# Side-chain replacements in a nanobody against a Spirochaetia response regulator

The nanobody covers a surface of helices and adjoining loops, extending to the C-terminal tail, on a two-component system response regulator from Spirochaetia. Every structure and outcome here reflects a computed view of the interface, not a laboratory measurement.

Target sequence, possibly a single domain: MHQILIVEDDRINSLVLQRFLDSDYSFDVAYSGHQALEYLERKKYDLVLMDINLGDPSLDGVEVLRRYQKTAKNQNTPSIAVTAYAMMGDREKLLAHGFLEYLTKPVDREVLRQNMERILSNPPH

Starting nanobody: EVQLQASGGGFVQPGGSLRLSCAASGYTSDYAYMGWFRQAPGKEREFVSAINTWGSDSTYYADSVKGRFTISRDNSKNTVYLQMNSLRAEDTATYYCAPVTFARIYYGSAEPDYWGQGTQVTVSS

Numbering is sequential along each chain and follows no antibody scheme. Replacements are always in the binder, and each design is compared with the baseline, the best design so far.

## Ile for Thr28, Arg for Trp54, Asp for Glu111

With isoleucine in place of Thr28, arginine in place of Trp54 and aspartate in place of Glu111, the nanobody is a far weaker predicted binder. Only Trp54, in CDR2, has steady contacts beforehand, lying against target Arg66 and His97. No reliable complex emerges, possibly because the new arginine removes aromatic packing and brings like charges together.

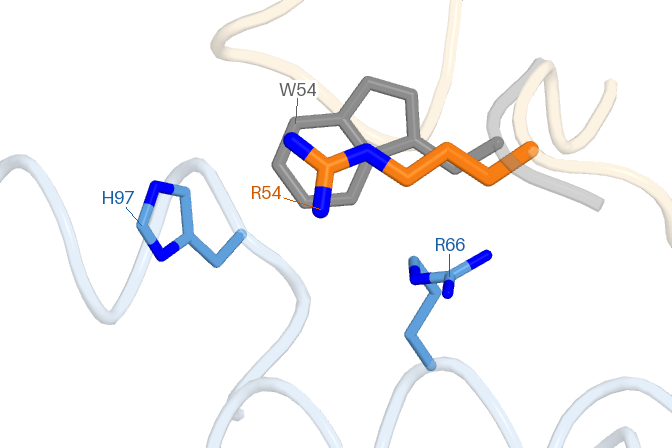
Arginine in place of Trp54, overlaid on the earlier pose near target Arg66 and His97, with the old side chain gray, the new orange and the target blue. Each close-up shows one of several predicted models, with close polar atoms joined by dashes; the text goes by what most predictions agree on, which may be fewer bonds.

## Phe for Thr101

Phenylalanine in place of Thr101 rates as a heavy loss for predicted binding. This CDR3 threonine rests against target Leu95, whereas the variant cannot be placed with confidence. The ring may not fit the loop as it stands.

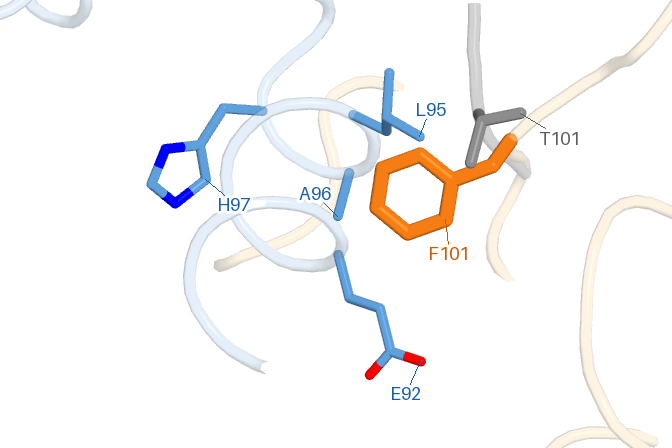
Phenylalanine in place of Thr101, overlaid on the earlier pose near target Glu92, Leu95 and Ala96.

## Gln for Asp30, His for Trp54

Swapped into the baseline, glutamine in place of Asp30 and histidine in place of Trp54 severely impair modelled binding. Asp30, in CDR1, touches target Lys93 and His97, and Trp54 shares the latter contact. The pose becomes uncertain, which could reflect the lost negative charge, the smaller ring or both.

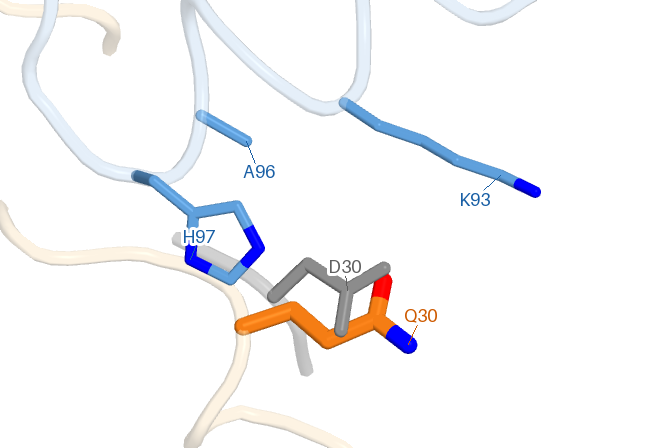
Glutamine in place of Asp30, near target Lys93, Ala96 and His97.

## Arg for Tyr107

The design with arginine in place of Tyr107 is expected to bind much more weakly. The CDR3 tyrosine hydrogen-bonds to target Arg118 and lies against target Asn122. Arginine yields no dependable pose, perhaps because it repels that former hydrogen-bond partner.

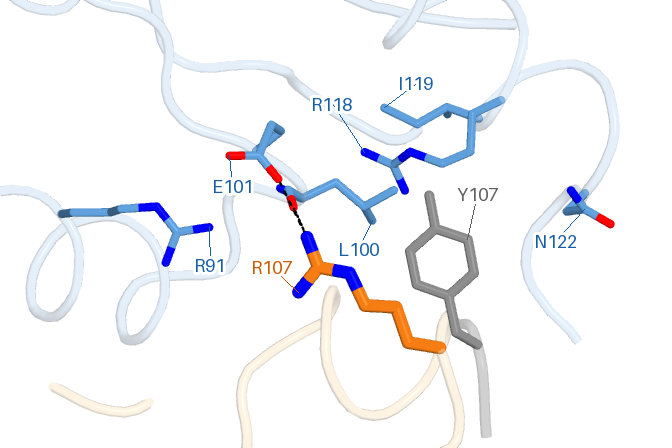
Arginine in place of Tyr107, near target Arg118 and Asn122.

## Ala for Arg104, Arg for Tyr106

Alanine in place of Arg104 with arginine in place of Tyr106 is a winner for predicted binding. Position 104 makes no lasting contact in either form. Arg106 keeps the tyrosine's hydrogen bonds to the backbone of target Ile119 and Asn122 and its packing with target Leu100 and Pro124, while leaving target Pro78 and reaching Pro123. Its long chain and hydrogen-bonding tip apparently cover both roles of tyrosine. Binder Ser58 also gains a hydrogen bond to target Gln75. Neither replacement can be credited alone, and both enter the baseline.

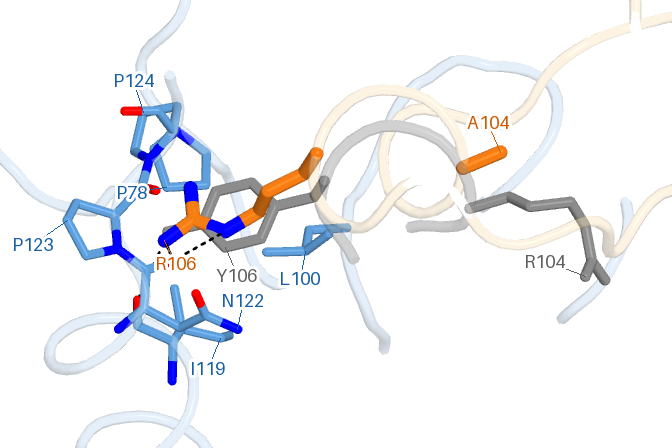
Arginine in place of Tyr106 and alanine in place of Arg104, with target Leu100, Ile119 and Asn122.

## Gly for Trp54, Arg for Ala103, Phe for Arg106

Introducing glycine in place of Trp54, arginine in place of Ala103 and phenylalanine in place of Arg106 sharply reduces computed binding. Ala103 only grazes target Leu100, but the other two positions have more to lose. Glycine removes the ring against target Arg66 and His97, and a phenyl group cannot hydrogen-bond to the target backbone. Without a trustworthy pose, these effects remain unseparated.

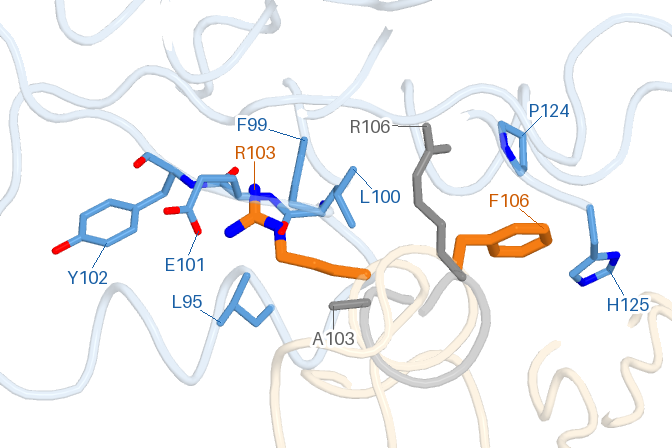
Phenylalanine in place of Arg106 and arginine in place of Ala103, overlaid on the earlier pose near target Leu100, Glu101 and Pro124.

## Glu for Asp30 and Tyr33

With glutamate in place of both Asp30 and Tyr33, the nanobody is a much poorer predicted binder. In the baseline, Asp30 meets target His97 through packing and a backbone hydrogen bond, and Tyr33 hydrogen-bonds to target Gln69. No convincing complex remains, suggesting that CDR1 tolerates the longer acid or the extra charge poorly, or misses the ring.

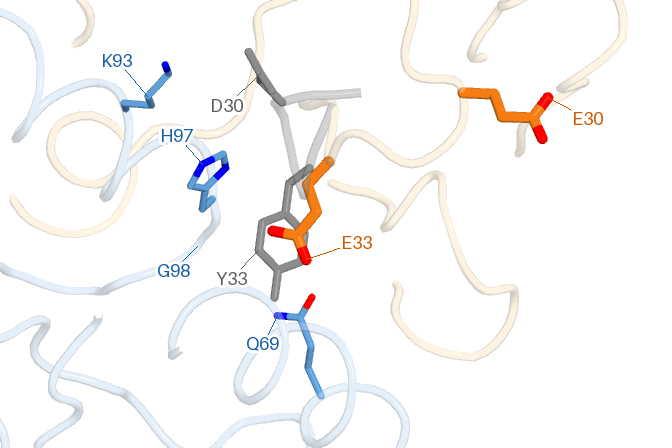
Glutamate in place of Tyr33 and Asp30, overlaid on the earlier pose near target Gln69, Lys93 and His97.

## Ala for Trp54, Gln for Ser58, Ile for Thr101

Alanine in place of Trp54, glutamine in place of Ser58 and isoleucine in place of Thr101 amount to a large loss in modelled binding. Beforehand, Ser58 hydrogen-bonds to target Gln75 and Thr101 brushes target Leu95. The variant has no settled placement. Losing tryptophan's broad contact with target Arg66 and His97 is a plausible cause, though not an isolated one.

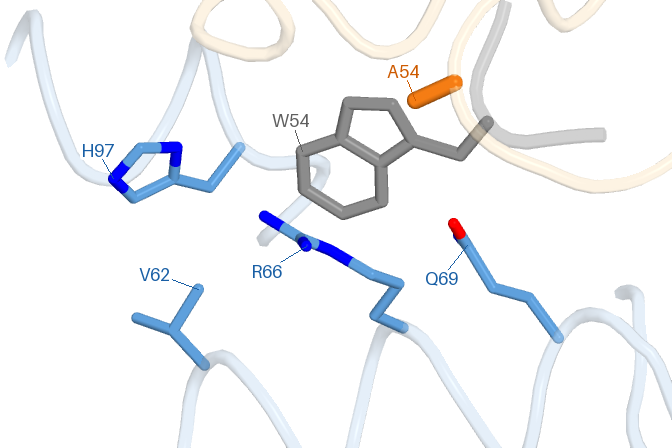
Alanine in place of Trp54, overlaid on the earlier pose near target Arg66 and His97.

## Phe for Tyr31, Asn for Tyr33, Tyr for Arg106

Together, phenylalanine in place of Tyr31, asparagine in place of Tyr33 and tyrosine in place of Arg106 greatly impair predicted binding. Tyr31 lies against target Ala96, and asparagine may be too short to inherit the bond from Tyr33 to target Gln69. The new contacts cannot be assigned, but the starting design accommodates Tyr106, so suspicion falls on CDR1.

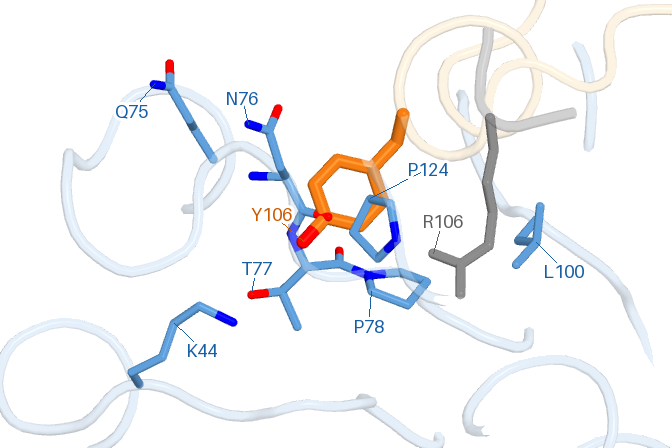
Tyrosine in place of Arg106, overlaid on the earlier pose near target Pro78, Leu100 and Pro124.

## Leu for Phe102, Arg for Ala103, Tyr for Arg106

The design with leucine in place of Phe102, arginine in place of Ala103 and tyrosine in place of Arg106 is a stronger predicted binder. Leu102 retains target Leu100 but gives up target Asn76, Pro78 and Gly98. Arg103 reaches much further than alanine, lying along target Leu95 and Leu100 and forming a salt bridge with target Glu101, despite the nearby positive charges of target Arg91 and Arg118. Tyr106 sits against target Pro78, Leu100, Ile119 and Pro124.

Elsewhere, binder Ser58 switches its hydrogen bond from target Gln75 to Asn76, while binder Asp30 and Tyr60 each lose one. The salt bridge and new packing may outweigh these losses. All three replacements are carried forward.

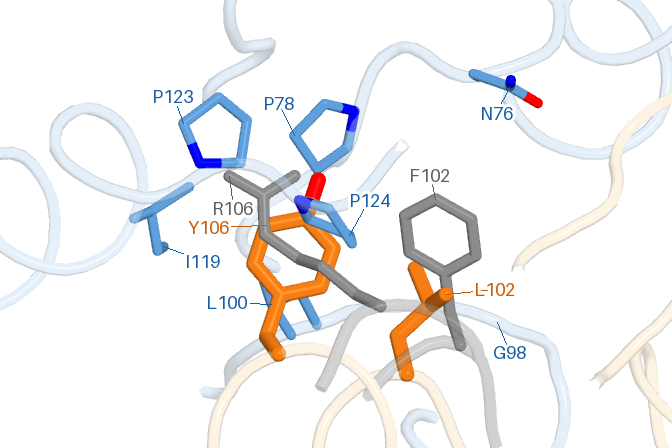
Tyrosine in place of Arg106 and leucine in place of Phe102, near target Pro78, Leu100 and Pro124.

## Leu for Thr28, Val for Gly55, Ala for Arg103

Leucine in place of Thr28, valine in place of Gly55 and alanine in place of Arg103 count as a loss for computed binding. Position 28 still has no steady partner, and Val55 adds a contact with target Gln75. Ala103 forfeits the salt bridge and only skims target Leu100, while binder Trp54 loses target His97. The result is consistent with a useful Arg103, although valine could also disturb CDR2.

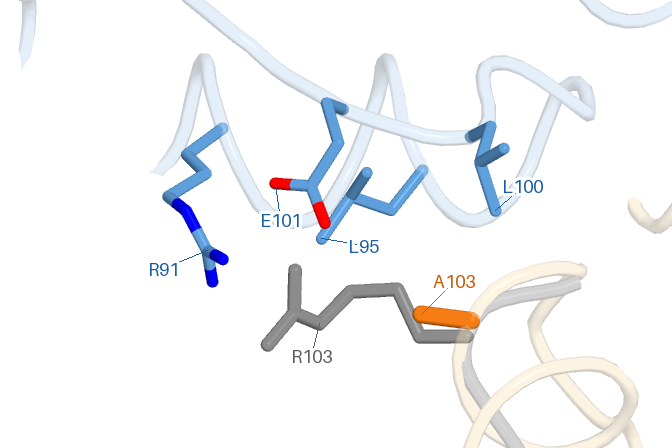
Alanine in place of Arg103, near target Leu95, Leu100 and Glu101.

## Leu for Ser56, Ile for Thr59

Placed in the baseline, leucine in place of Ser56 and isoleucine in place of Thr59 weaken predicted binding drastically. Position 56 moves its contact from target Gln69 to Lys70 and Gln75, and binder Asn52 loses its hydrogen bond to that same Gln69. Position 59 remains marginal. The greasier side chains may shift CDR2 on this polar patch.

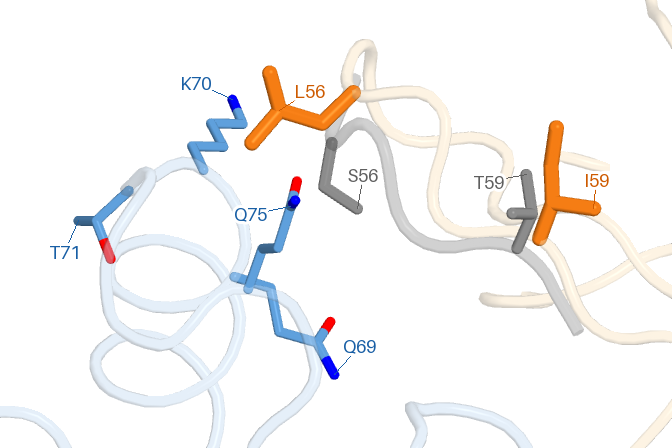
Leucine in place of Ser56 and isoleucine in place of Thr59, with target Gln69, Lys70 and Gln75.

## Thr for Tyr106

With threonine in place of Tyr106, the nanobody is a far weaker binder in the model. No reliable pose survives this single replacement. Threonine is probably too short to span the nonpolar surface of target Pro78, Leu100, Ile119 and Pro124.

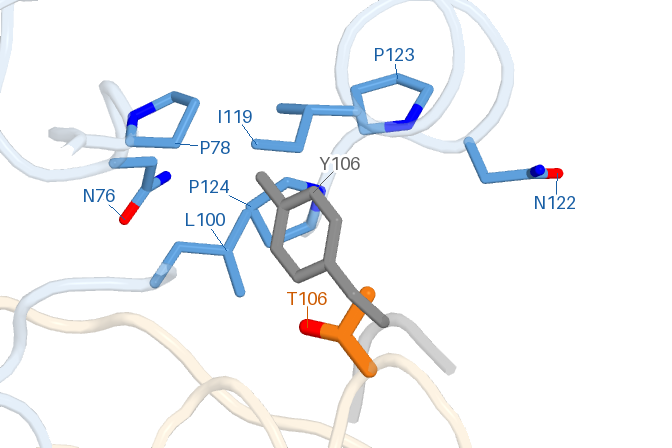
Threonine in place of Tyr106, near target Pro78, Leu100, Ile119 and Pro124.

## Phe for Thr101

On the present baseline, phenylalanine in place of Thr101 is a winner for predicted binding and is retained. Threonine touches only target Leu95, whereas the ring covers target Glu92, Leu95 and Ala96 along one helix. Binder Glu111 also gains a salt bridge with target Arg91. The same replacement fares very poorly in the starting design, which differs only at positions 102 to 104, so these neighbours presumably determine whether the ring fits.

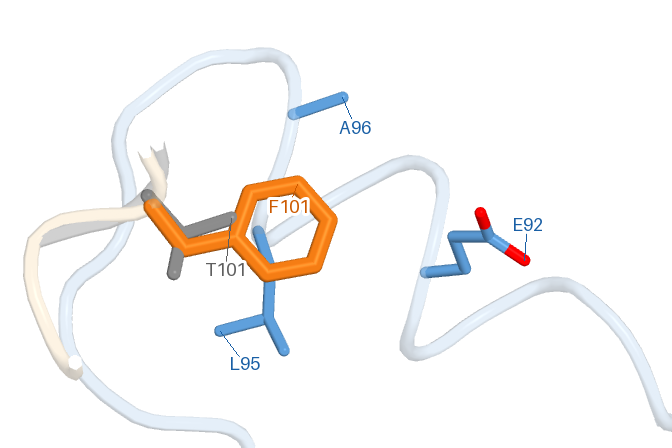
Phenylalanine in place of Thr101, near target Glu92, Leu95 and Ala96.

## Phe for Tyr31, Thr for Tyr106, Trp for Tyr107

Combining phenylalanine in place of Tyr31, threonine in place of Tyr106 and tryptophan in place of Tyr107 severely lowers expected binding. In the baseline, Tyr31 touches target Ala96 and Tyr107 meets target Leu100, Glu101 and Arg118. The variant cannot be positioned reliably. Because Thr106 alone is damaging in an earlier design, little can be inferred about the other two replacements.

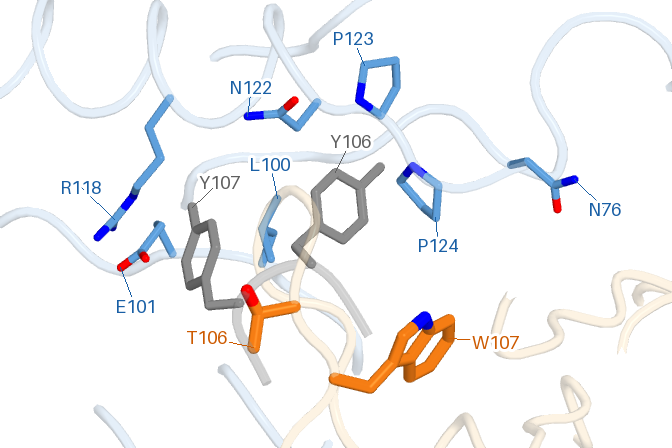
Threonine in place of Tyr106 and tryptophan in place of Tyr107, overlaid on the earlier pose near target Leu100, Arg118 and Pro124.

## Val for Arg103, Trp for Tyr106

The design with valine in place of Arg103 and tryptophan in place of Tyr106 is predicted to bind far less well. Valine cannot pair with target Glu101, and tryptophan may be too bulky beside target Pro78 and Pro124. There is no secure pose with which to distinguish these explanations.

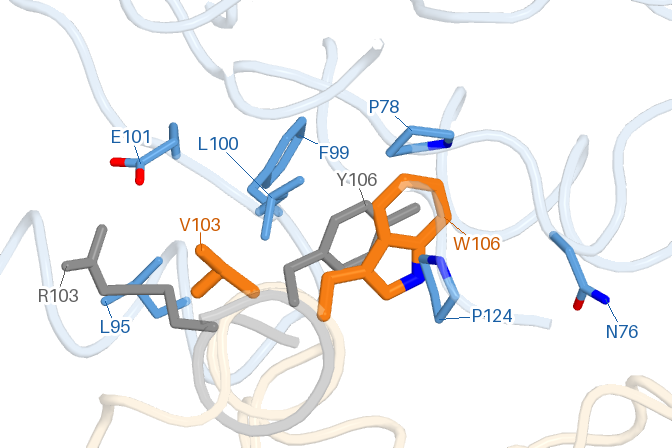
Tryptophan in place of Tyr106 and valine in place of Arg103, overlaid on the earlier pose near target Pro78, Leu100 and Glu101.

## Gln for Trp54, Phe for Tyr106

Glutamine in place of Trp54 with phenylalanine in place of Tyr106 rates as a major loss for modelled binding. The arrangement of the complex becomes uncertain. Phenylalanine removes only a hydroxyl, whereas glutamine removes the whole aromatic face against target Arg66 and His97. The latter seems the likelier cause, although the hydroxyl may matter too.

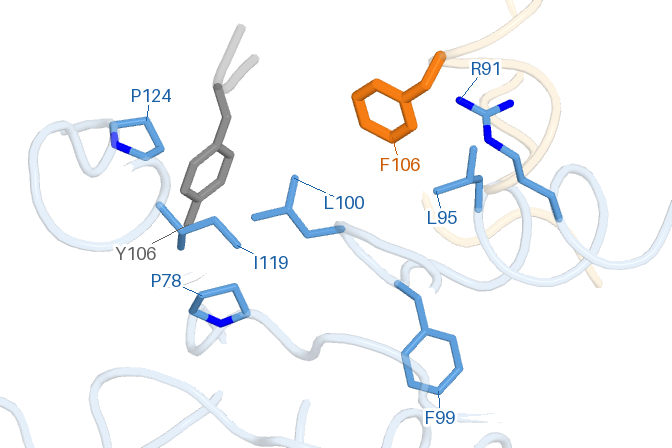
Phenylalanine in place of Tyr106, overlaid on the earlier pose near target Pro78, Leu100 and Ile119.

## Ile for Tyr106, Glu for Tyr107

Swapped into the baseline, isoleucine in place of Tyr106 and glutamate in place of Tyr107 greatly impair predicted binding. Both rings that contact target Leu100 disappear, and no credible pose is found. Glutamate could in principle pair with target Arg118, but any such attraction seems insufficient to offset the lost packing.

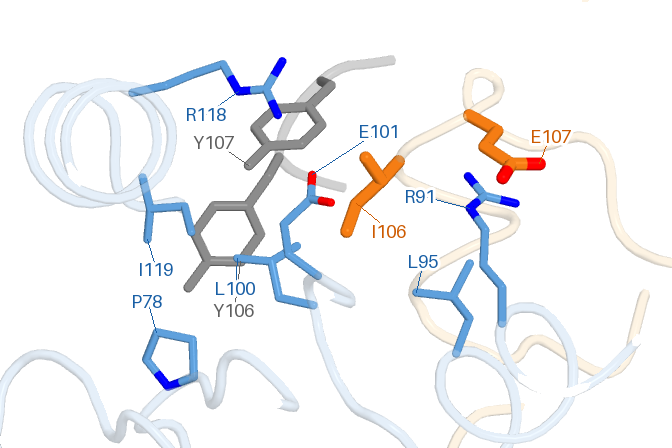
Isoleucine in place of Tyr106 and glutamate in place of Tyr107, overlaid on the earlier pose near target Pro78, Leu100 and Arg118.

## The resulting design

The best design carries Phe101, Leu102, Arg103 and Ala104, with position 106 returned to tyrosine. It is predicted to bind far better than the starting nanobody, and its interface is modelled with moderate confidence.

Final nanobody: EVQLQASGGGFVQPGGSLRLSCAASGYTSDYAYMGWFRQAPGKEREFVSAINTWGSDSTYYADSVKGRFTISRDNSKNTVYLQMNSLRAEDTATYYCAPVFLRAIYYGSAEPDYWGQGTQVTVSS

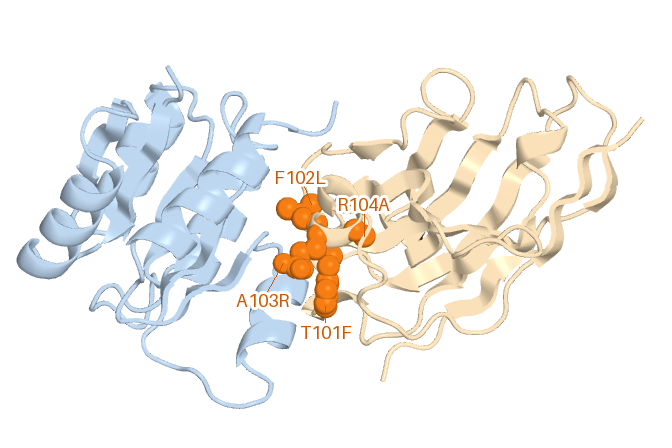
The final complex, with the target pale blue, the binder pale orange and side chains that differ from the start as orange spheres.

The predictions favor a CDR3 that covers the nonpolar surface around target Leu95 and Leu100 and pairs with the charges beside it. In the binder, this means leucine at 102, a long cation at 103 to reach target Glu101, and tyrosines at 106 and 107. Arginine also serves at 106 in one setting, and phenylalanine helps at 101 only with the remodelled neighbouring residues.

Outside CDR3, they favor keeping binder Trp54 against target Arg66 and His97, Tyr31 and the Ala32 backbone against target Ala96, and small polar side chains at 52, 56 and 58 facing target Gln69 and Asn76. They most directly disfavor threonine at 106 and arginine at 107. Every design that replaces binder Trp54, Asp30 or Tyr33 also has much weaker predicted binding, although none of those replacements is tested alone.